User: The target is a PAAR motif protein from Pseudomonadota.

Target sequence: MGDFVVATGDLVIFEPTFGNRTLLAPAQAVLAGTGRFMVNGKPGCVISDLAKVVVPGVPYMAGNFSVPGVGMIQLVMAGPDQSAHKVLSGPPVLIKGSECQAMFIPTAPATDPTSGVPDPTVGVPTPGKGRFMVTQVKVTAN

Starting binder: GPGESEEEKQERFAARFAERWAPYRADLYRRAAERSGAEGEDDLRYDDEEDEDGRTRIDDDPGPNLWEYMPEIVAFHRDLARELLAELA

Co-folded model of the target and the binder:
């Protein structure tokens, strides 16, 4: 289904739950598009632009490990309603749709404050979700 | 220490990860396209000639996605994270 085109300067906002991990604040990233088209004077985004989206240094906790650790978010792929097929040549155009897939990887462990034991799952990825926040409501693609 | 802050270490980790992820992801999309037979037959141009409701119809033709590869992607992320964390140690 058609929806608003995602462009340079738009945001992806990540949901706080990544499996057993809870992020301590909403994490987000600014998108930078390489589309060969302009949306309100800014390059539009294509699905390949998502490969560059990482958010380092994100504090998290996991269950009893409530002293915060740190990890990173990487955007994995657009959802099925977030790409348009019948638009300009090159990779499919990125559209708002509903949600995209991301991955969270702890890089420094959260800690259990009672036992002092660190979260043993550092380096183990868990999936989560993101949503695009678009800054324009005129240009759509199918 | 004064040479590299924790924030700088986290940024370096993410940058190294992205360097490895981007080409792997591109290869996954190439493989997904070949499997569907869509590589040489996709029309990525806008086509106004879709006329049943005045819009391009895409509800039966989802764009490429990597869902079928999720176990492989998880393994890639786990293995790469393990490698890069060992380099930080």
């Amino acid at each position: 289904m058609g929806d608003f085109v995602v462009a340079t300067g738009d945001l992806v906002i990540f949901e706080p739950t990544f499996g057993n991990r809870t992020l301590l604040a909403p994490a987000q990233a600014v998108l930078a598009g390489t589309g060969r088209f302009m949306v309100n004077g800014k390059p539009g985004c294509v699905i390949s632009d998502l490969a560059k989206v990482v958010v380092p240094g994100v504090p998290y906790m996991a269950g009893n490990f409530s002293v915060p650790g740190v990890g990173m978010i990487q955007l994995v792929m657009a959802g099925p309603d977030q790409s348009a097929h019948k638009v300009l040549s090159g990779p499919p155009v990125l559209i708002k749709g509903s949600e995209c897939q991301a991955m969270f990887i702890p890089t420094a462990p959260a800690t259990d404050p009672t036992s002092g034991v660190p979260d043993p799952t550092v380096g183990v990825p868990t999936p989560g979700k993101g949503r695009f926040m678009v800054t324009q409501v005129k240009v759509t693609a199918n | 220490g004064p040479g590299e802050s924790e924030e700088e270490k986290q940024e370096r980790f993410a940058a190294r990860f992205a360097e490895r992820w981007a080409p792997y992801r591109a290869d996954l999309y190439r493989r997904a396209a070949e499997r569907s037979g869509a590589e040489g037959e996709d029309d990525l141009r806008y086509d106004d000639e879709e006329d049943e409701d005045g819009r391009t119809r895409i509800d039966d033709d989802p764009g490429p996605n990597l869902w079928e590869y999720m176990p492989e992607i998880v393994a890639f992320h786990r293995d790469l994270a393990r490698e890069l964390l060992a380099e930080l140690a």

Advisor: All structures and binding effects here are computed, not measured, and may be mistaken.

User: What does the binder mutation V74F do?

Advisor: V74, in helix 2, only grazes the target's M103 and P125. The candidate ranks better and becomes the current lead. Phenylalanine rests against both residues, probably because its ring reaches a nonpolar patch that valine is too short to cover here.

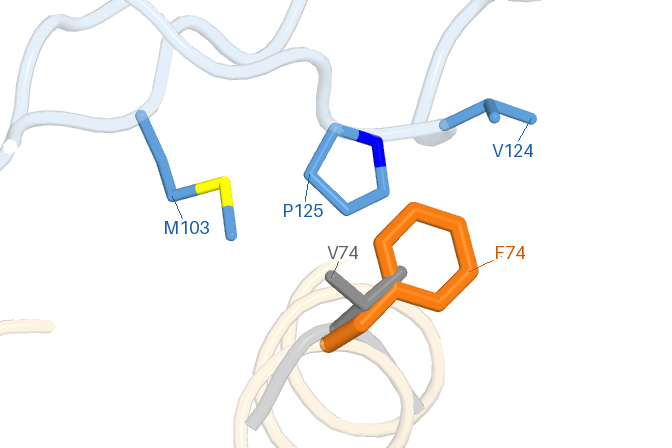
V74F is shown with the old side chain in gray, the new one in orange, and target residues M103, V124 and P125 in blue. These views use one predicted model apiece and draw its polar contacts as dashes; a bond that most other predictions lack is treated as absent in the text.

User: What about adding G63P?

Advisor: G63 lies in the binder's loop, brushing target H85. The mutation is predicted to be helpful and is kept. The binder shifts, and proline settles against the target's H85 and P92. Its ring likely adds contact surface while stiffening the loop.

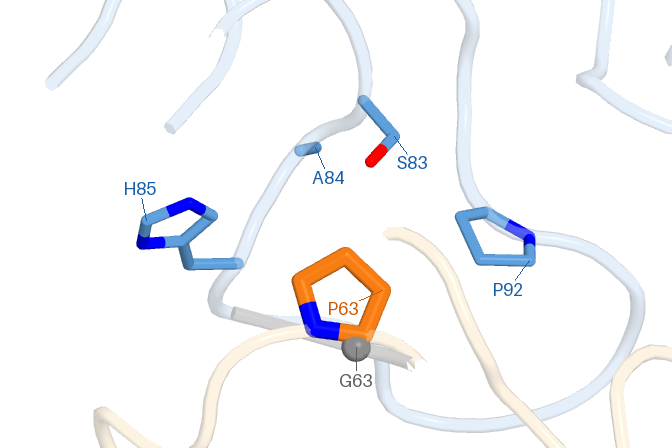
G63P appears beside target residues S83, A84, H85 and P92.

User: How does R45K/I58L/L66F fare?

Advisor: In the loop, R45 skims target G90, I58 skims target K86 and V87, and L66 leans on target M77. Predicted affinity falls sharply, so the current lead stays. F66 still meets M77, but K45 and L58 make no lasting contact, the binder moves, and its A14 leaves target V54. Even conservative swaps may upset the loop's fit, though none can be blamed individually.

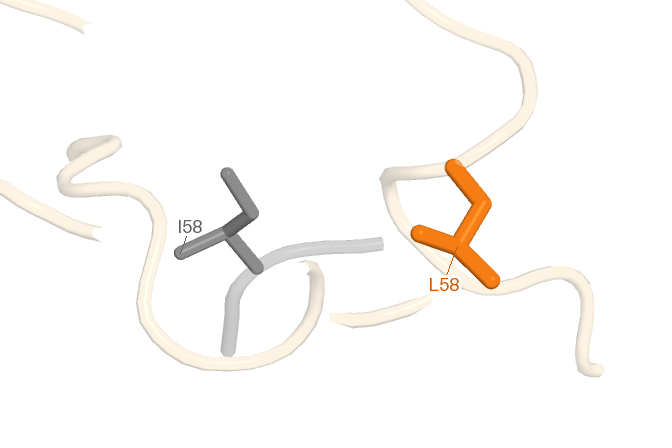
I58L is shown with the old binder overlaid on the new pose and no target residue near enough to draw.

User: And A14T/Y29R/D42E?

Advisor: In helix 1, A14 nestles against the target's V54, P56 and M72, and Y29 against its I47. Loop residue D42 has no stable contact. This candidate ranks far worse and is dropped. T14 retains only M72, while R29 and E42 hold nothing steadily. Hydrogen bonds from binder Q10 to target T107 and from binder R25 to the target's I47 backbone also vanish. Threonine may crowd a tight site, or arginine may suit I47 poorly.

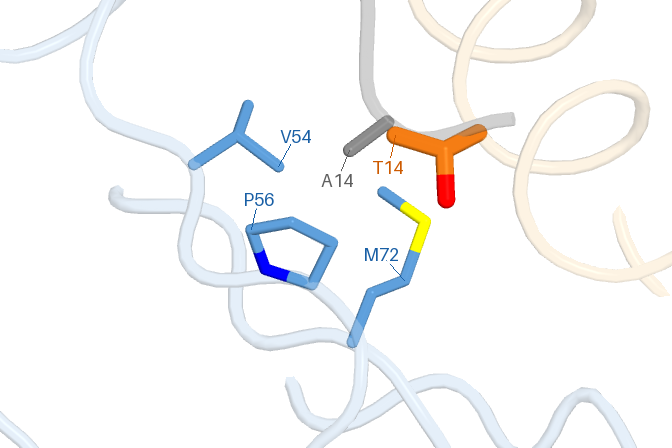
A14T is drawn with target residues V54, P56 and M72.

User: What happens with F13I alone?

Advisor: F13, on helix 1, lies against the target's M72 and T107. The mutation is predicted to be very harmful and is discarded. The binder can no longer be placed reliably, which suggests that a shorter, branched side chain cannot replace the ring as an anchor.

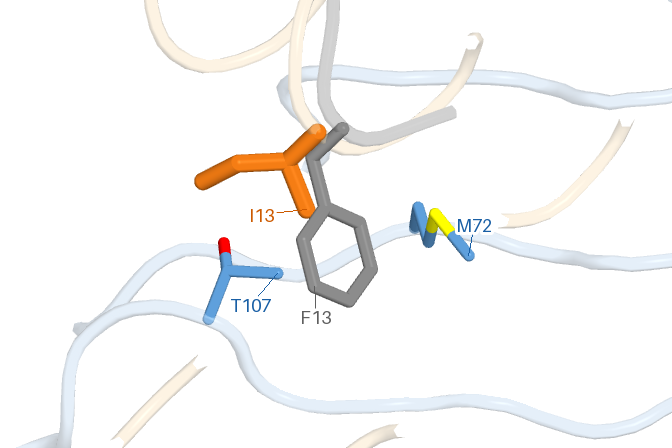
F13I appears with target residues M72 and T107.

User: How about Q10L/D42S/R78G?

Advisor: Q10 in helix 1 touches target G57 and hydrogen-bonds to target T107. D42 has no regular partner, and R78 in helix 2 rests on target P125. The candidate is far inferior by the score, leaving the current lead in place. No dependable binding arrangement emerges. Leucine cannot make glutamine's hydrogen bond, and glycine tends to loosen helices, so either could contribute.

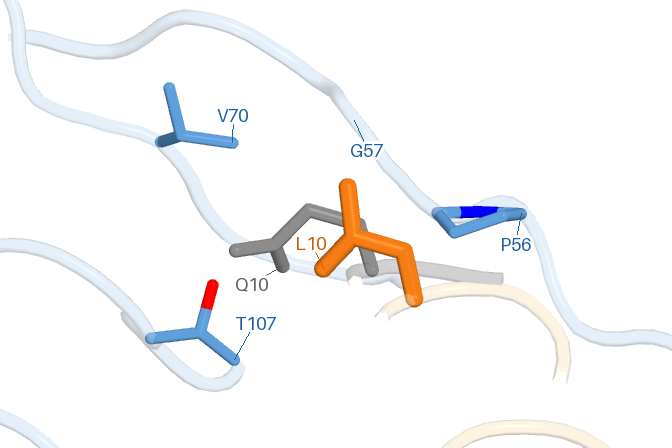
Q10L is shown among target residues P56, G57, V70 and T107.

User: What does L44F do?

Advisor: Loop residue L44 lightly touches target L88. The mutation is predicted to be harmless but brings no clear gain, and is not kept. Phenylalanine finds no consistent partner, so this position probably contributes little.

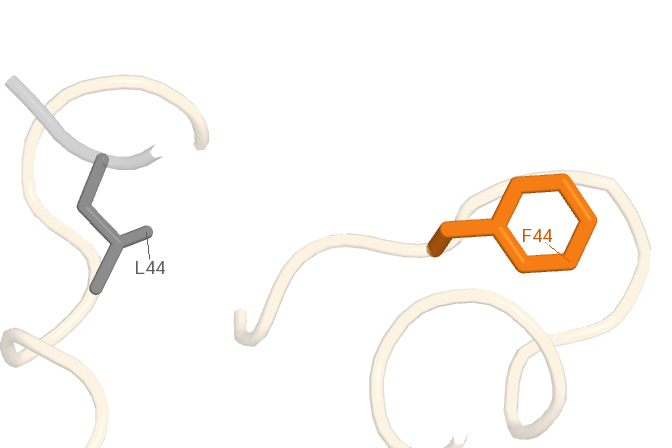
L44F is shown with the old binder superimposed on the new pose and no target residue within drawing range.

User: And A81F?

Advisor: A81, in helix 2, sits against the target's I105 and G123. Predicted affinity falls steeply, and the mutation is rejected. The prediction offers no trustworthy placement of the binder, plausibly because the ring cannot fit where the helix runs so close to the target.

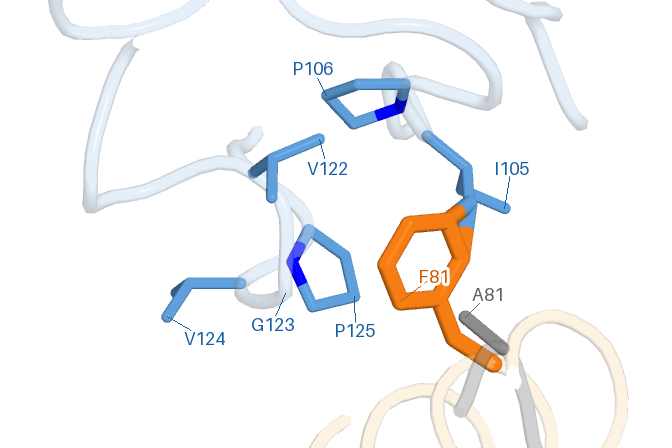
A81F is drawn with target residues including I105, G123 and P125.

User: What comes of I73M?

Advisor: I73, also in helix 2, contacts target V76. The candidate ranks much worse and is set aside. Methionine reaches both V76 and M77 of the target, but the binder shifts, separating its A14 from target M72 and its A81 from target I105. The longer side chain seems to gain local contact at the expense of both helices' seating.

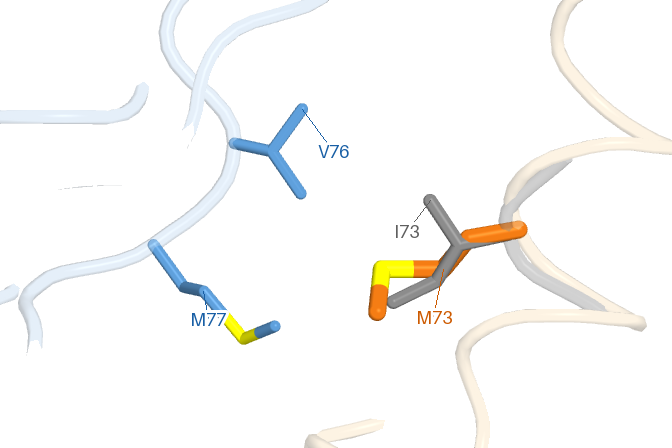
I73M appears beside target residues V76 and M77.

User: How does R78Y compare?

Advisor: Binder R78 lies along target P125. The ranking is essentially unchanged, so arginine stays. Tyrosine touches target V124 as well as P125, and the binder repositions. Either side chain apparently supplies enough surface here.

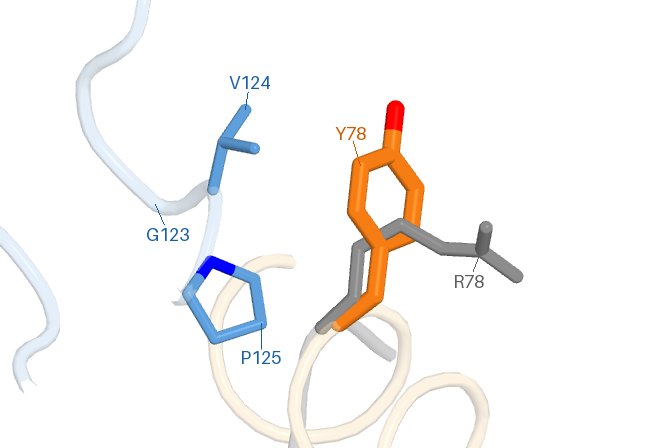
R78Y is shown with target residues G123, V124 and P125.

User: What about Y24K/W67E/F74V?

Advisor: Y24 in helix 1 has no persistent contact, loop residue W67 lies on target M77 and Q101, and F74 covers target M103 and P125. Predicted affinity rises, making this the current lead. E67 hydrogen-bonds to Q101, V74 keeps M103, and K24 remains free. Binder A18 gains target K52, though binder H77 and A81 leave target I105, and binder R25 loses its bond to the target's V76 backbone. The new polar pairing may help, but no mutation is isolated. Since V74F ranks better on its own, the other changes may be offsetting its reversal.

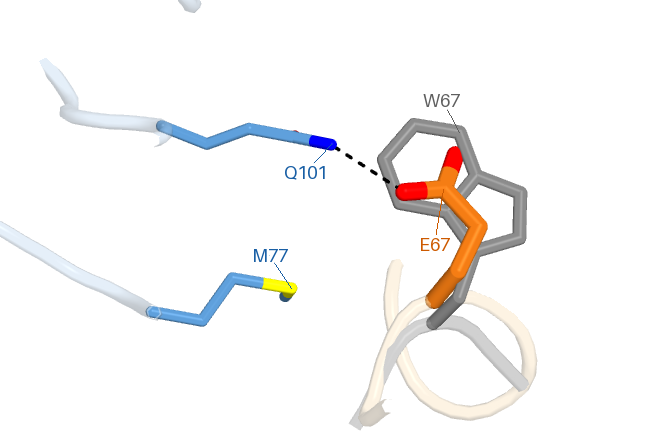
W67E is drawn with target residues M77 and Q101.

User: What does G40E do?

Advisor: G40, in the loop, makes no sustained contact. The mutation is predicted to diminish binding and is left out. Glutamate just reaches target L88, while binder R25 and H77 recover the contacts they had just lost. These contacts do not explain the decline; perhaps the loop needs glycine's flexibility.

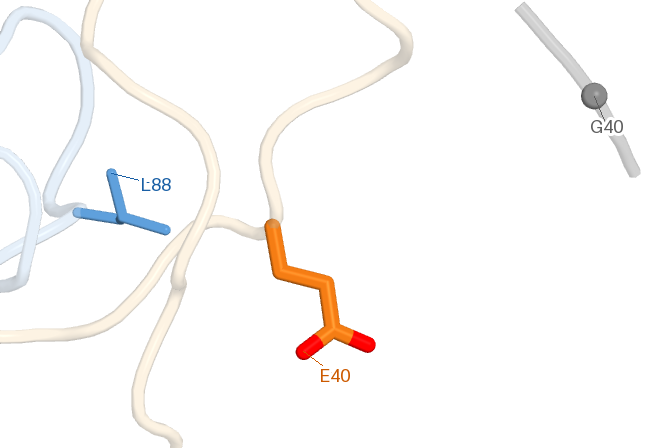
G40E appears near target L88, with the old binder overlaid on the new pose.

User: How does T56E/V74F/H77F fare?

Advisor: Loop residue T56 has no firm contact. In helix 2, V74 meets target M103, and H77 meets target Q74, M103 and P125. The candidate is superior by the score and becomes the current lead. E56 lies against target K86, F74 covers target V124 and P125, and F77 adds target V76 to histidine's partners. Binder R25 again bonds to the V76 backbone. The rings plausibly suit this largely nonpolar surface, and glutamate complements lysine's charge, but their contributions cannot be separated.

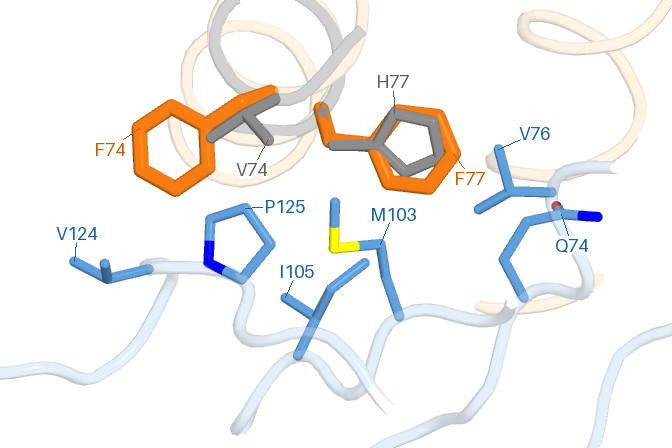
H77F and V74F are shown with target residues Q74, V76, M103, I105, V124 and P125.

User: And R45M/D60N/F77Y?

Advisor: In the loop, R45 grazes target L88 and D60 forms a salt bridge with target K86. F77 sits on the target's Q74, V76, M103 and P125. This candidate ranks worse and is not adopted. M45 loses touch, and N60 only brushes target H85 and K86. Y77 keeps the ring's partners and adds target I105, while binder F74 leaves target V124. Losing the salt bridge is a plausible cause, as is placing a hydroxyl among nonpolar groups.

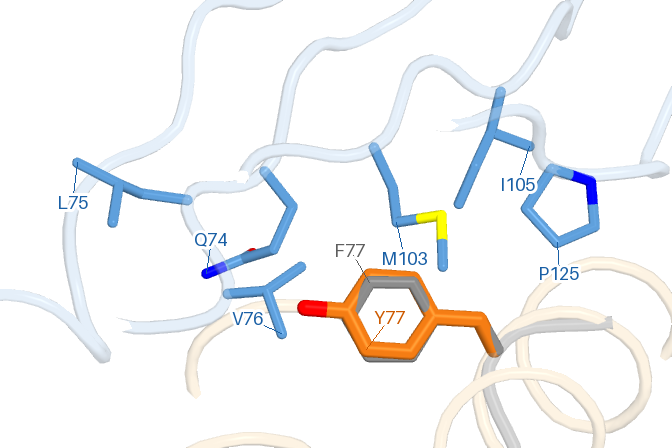
F77Y appears among target residues including Q74, V76, M103, I105 and P125.

User: What happens with E56A/P63D/M70D?

Advisor: E56 touches target K86, P63 rests on target S83 and H85, and M70 in helix 2 meets target M77. The combination is predicted to be harmful, so the current lead stands. None of the replacements holds a contact. Binder L44 gains target V87 and binder A81 regains target I105, but that apparently cannot make up for the lost packing.

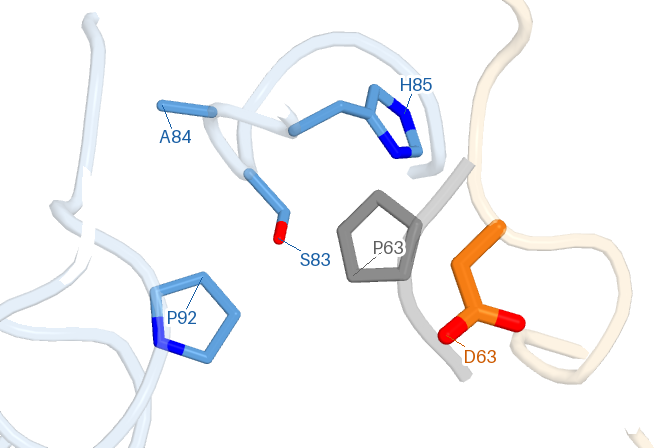
P63D is drawn with target residues S83, A84, H85 and P92.

User: How about A81L?

Advisor: In the current lead, A81 sits against target G123. Predicted affinity falls, and alanine is retained. Leucine reaches the target's I105, P106, G123, V124 and P125, but the binder shifts. Helix 1 gains some contacts, yet its Q10, E11 and A14 lose target G57, P56 and V54, respectively. As with phenylalanine, extra bulk here probably pushes the binder out of position.

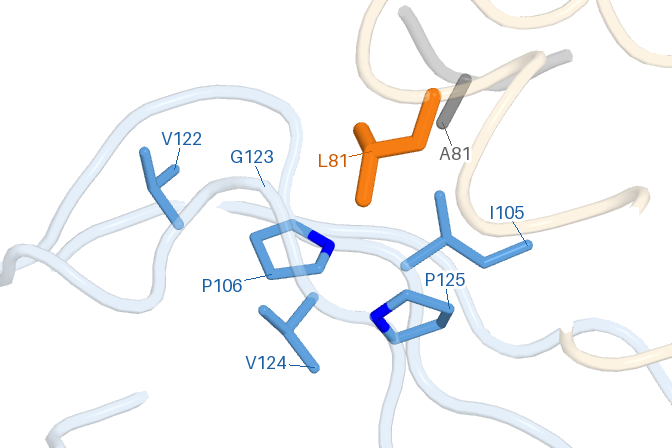
A81L is shown with target residues I105, P106 and V122 through P125.

User: What does F17I do?

Advisor: F17, in helix 1, lies across the target's M72, Q74 and I105. The candidate is far inferior by the score and is dropped. Isoleucine keeps those partners and helix 2 gains contacts, but binder E11 loses target P56, binder F13 loses target T107, and binder R25 loses its bond to the target's V76 backbone. The flat ring may seat helix 1 in a way that a branched side chain cannot.

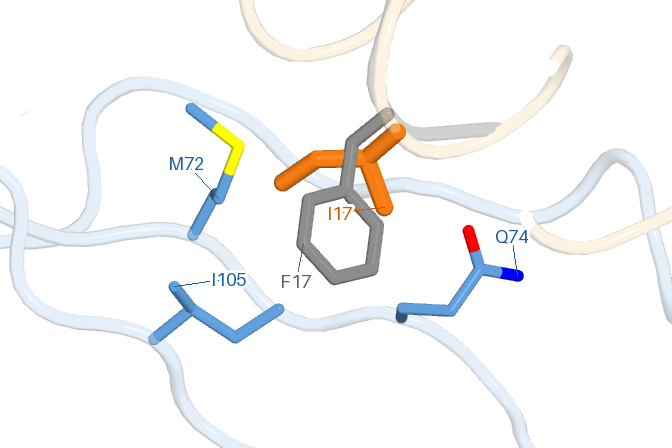
F17I appears with target residues M72, Q74 and I105.

User: And D61E?

Advisor: Loop residue D61 makes only glancing contact with target H85. Predicted affinity holds about level, and the current lead is unchanged. Glutamate touches H85 just as lightly, so lengthening an acidic side chain at this fringe seems to matter little.

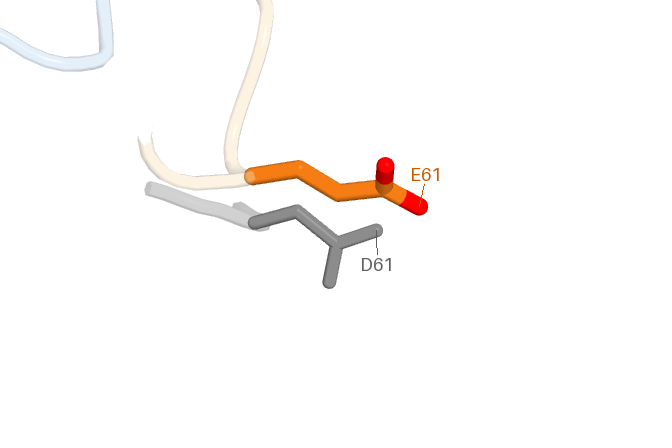
D61E is shown with no target residue close enough to draw.

User: Which design is best overall?

Advisor: It is the T56E/V74F/H77F candidate, which ranks far better than the starting binder and differs from it by Y24K/T56E/G63P/W67E/V74F/H77F.

Its sequence: GPGESEEEKQERFAARFAERWAPKRADLYRRAAERSGAEGEDDLRYDDEEDEDGRERIDDDPPPNLEEYMPEIFAFFRDLARELLAELA

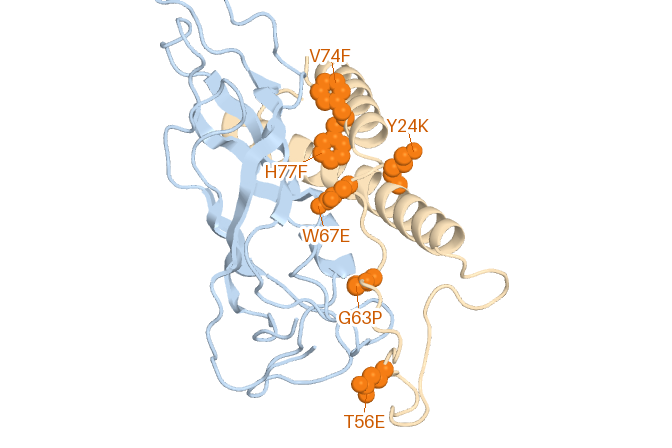
The whole complex shows the target in pale blue and the binder in pale orange, with side chains that differ from the start as orange spheres.

User: What does this target want from a binder?

Advisor: The predictions favor two helices presenting aromatic and other nonpolar side chains to the target's strands and nearby loop. On helix 1, F13 and F17 cover the target's M72, Q74, I105 and T107, with W21 beside them on target V76 and a small A14 against target V54 and P56. Binder Q10 and R25 add hydrogen bonds, to target T107 and to the target's I47 and V76 backbone, respectively.

On helix 2, they favor isoleucine at 73, phenylalanines at 74 and 77 around target P125, and alanine at 81, with M70 on target M77. In the loop, they favor proline at 63 and acidic residues at 56 and 60 near target K86. The preferences at binder positions 10, 14, 56, 60, 70 and 77 come only from combined mutations, and the roles of W21 and R25 from modelled contacts alone.

Binder positions 44, 61 and 78 tolerate the single swaps tried. The predictions argue against isoleucine at 13 or 17, methionine at 73, bulk at 81 and glutamate at 40. Extra contact at one position tends not to pay when it unseats the rest of the binder.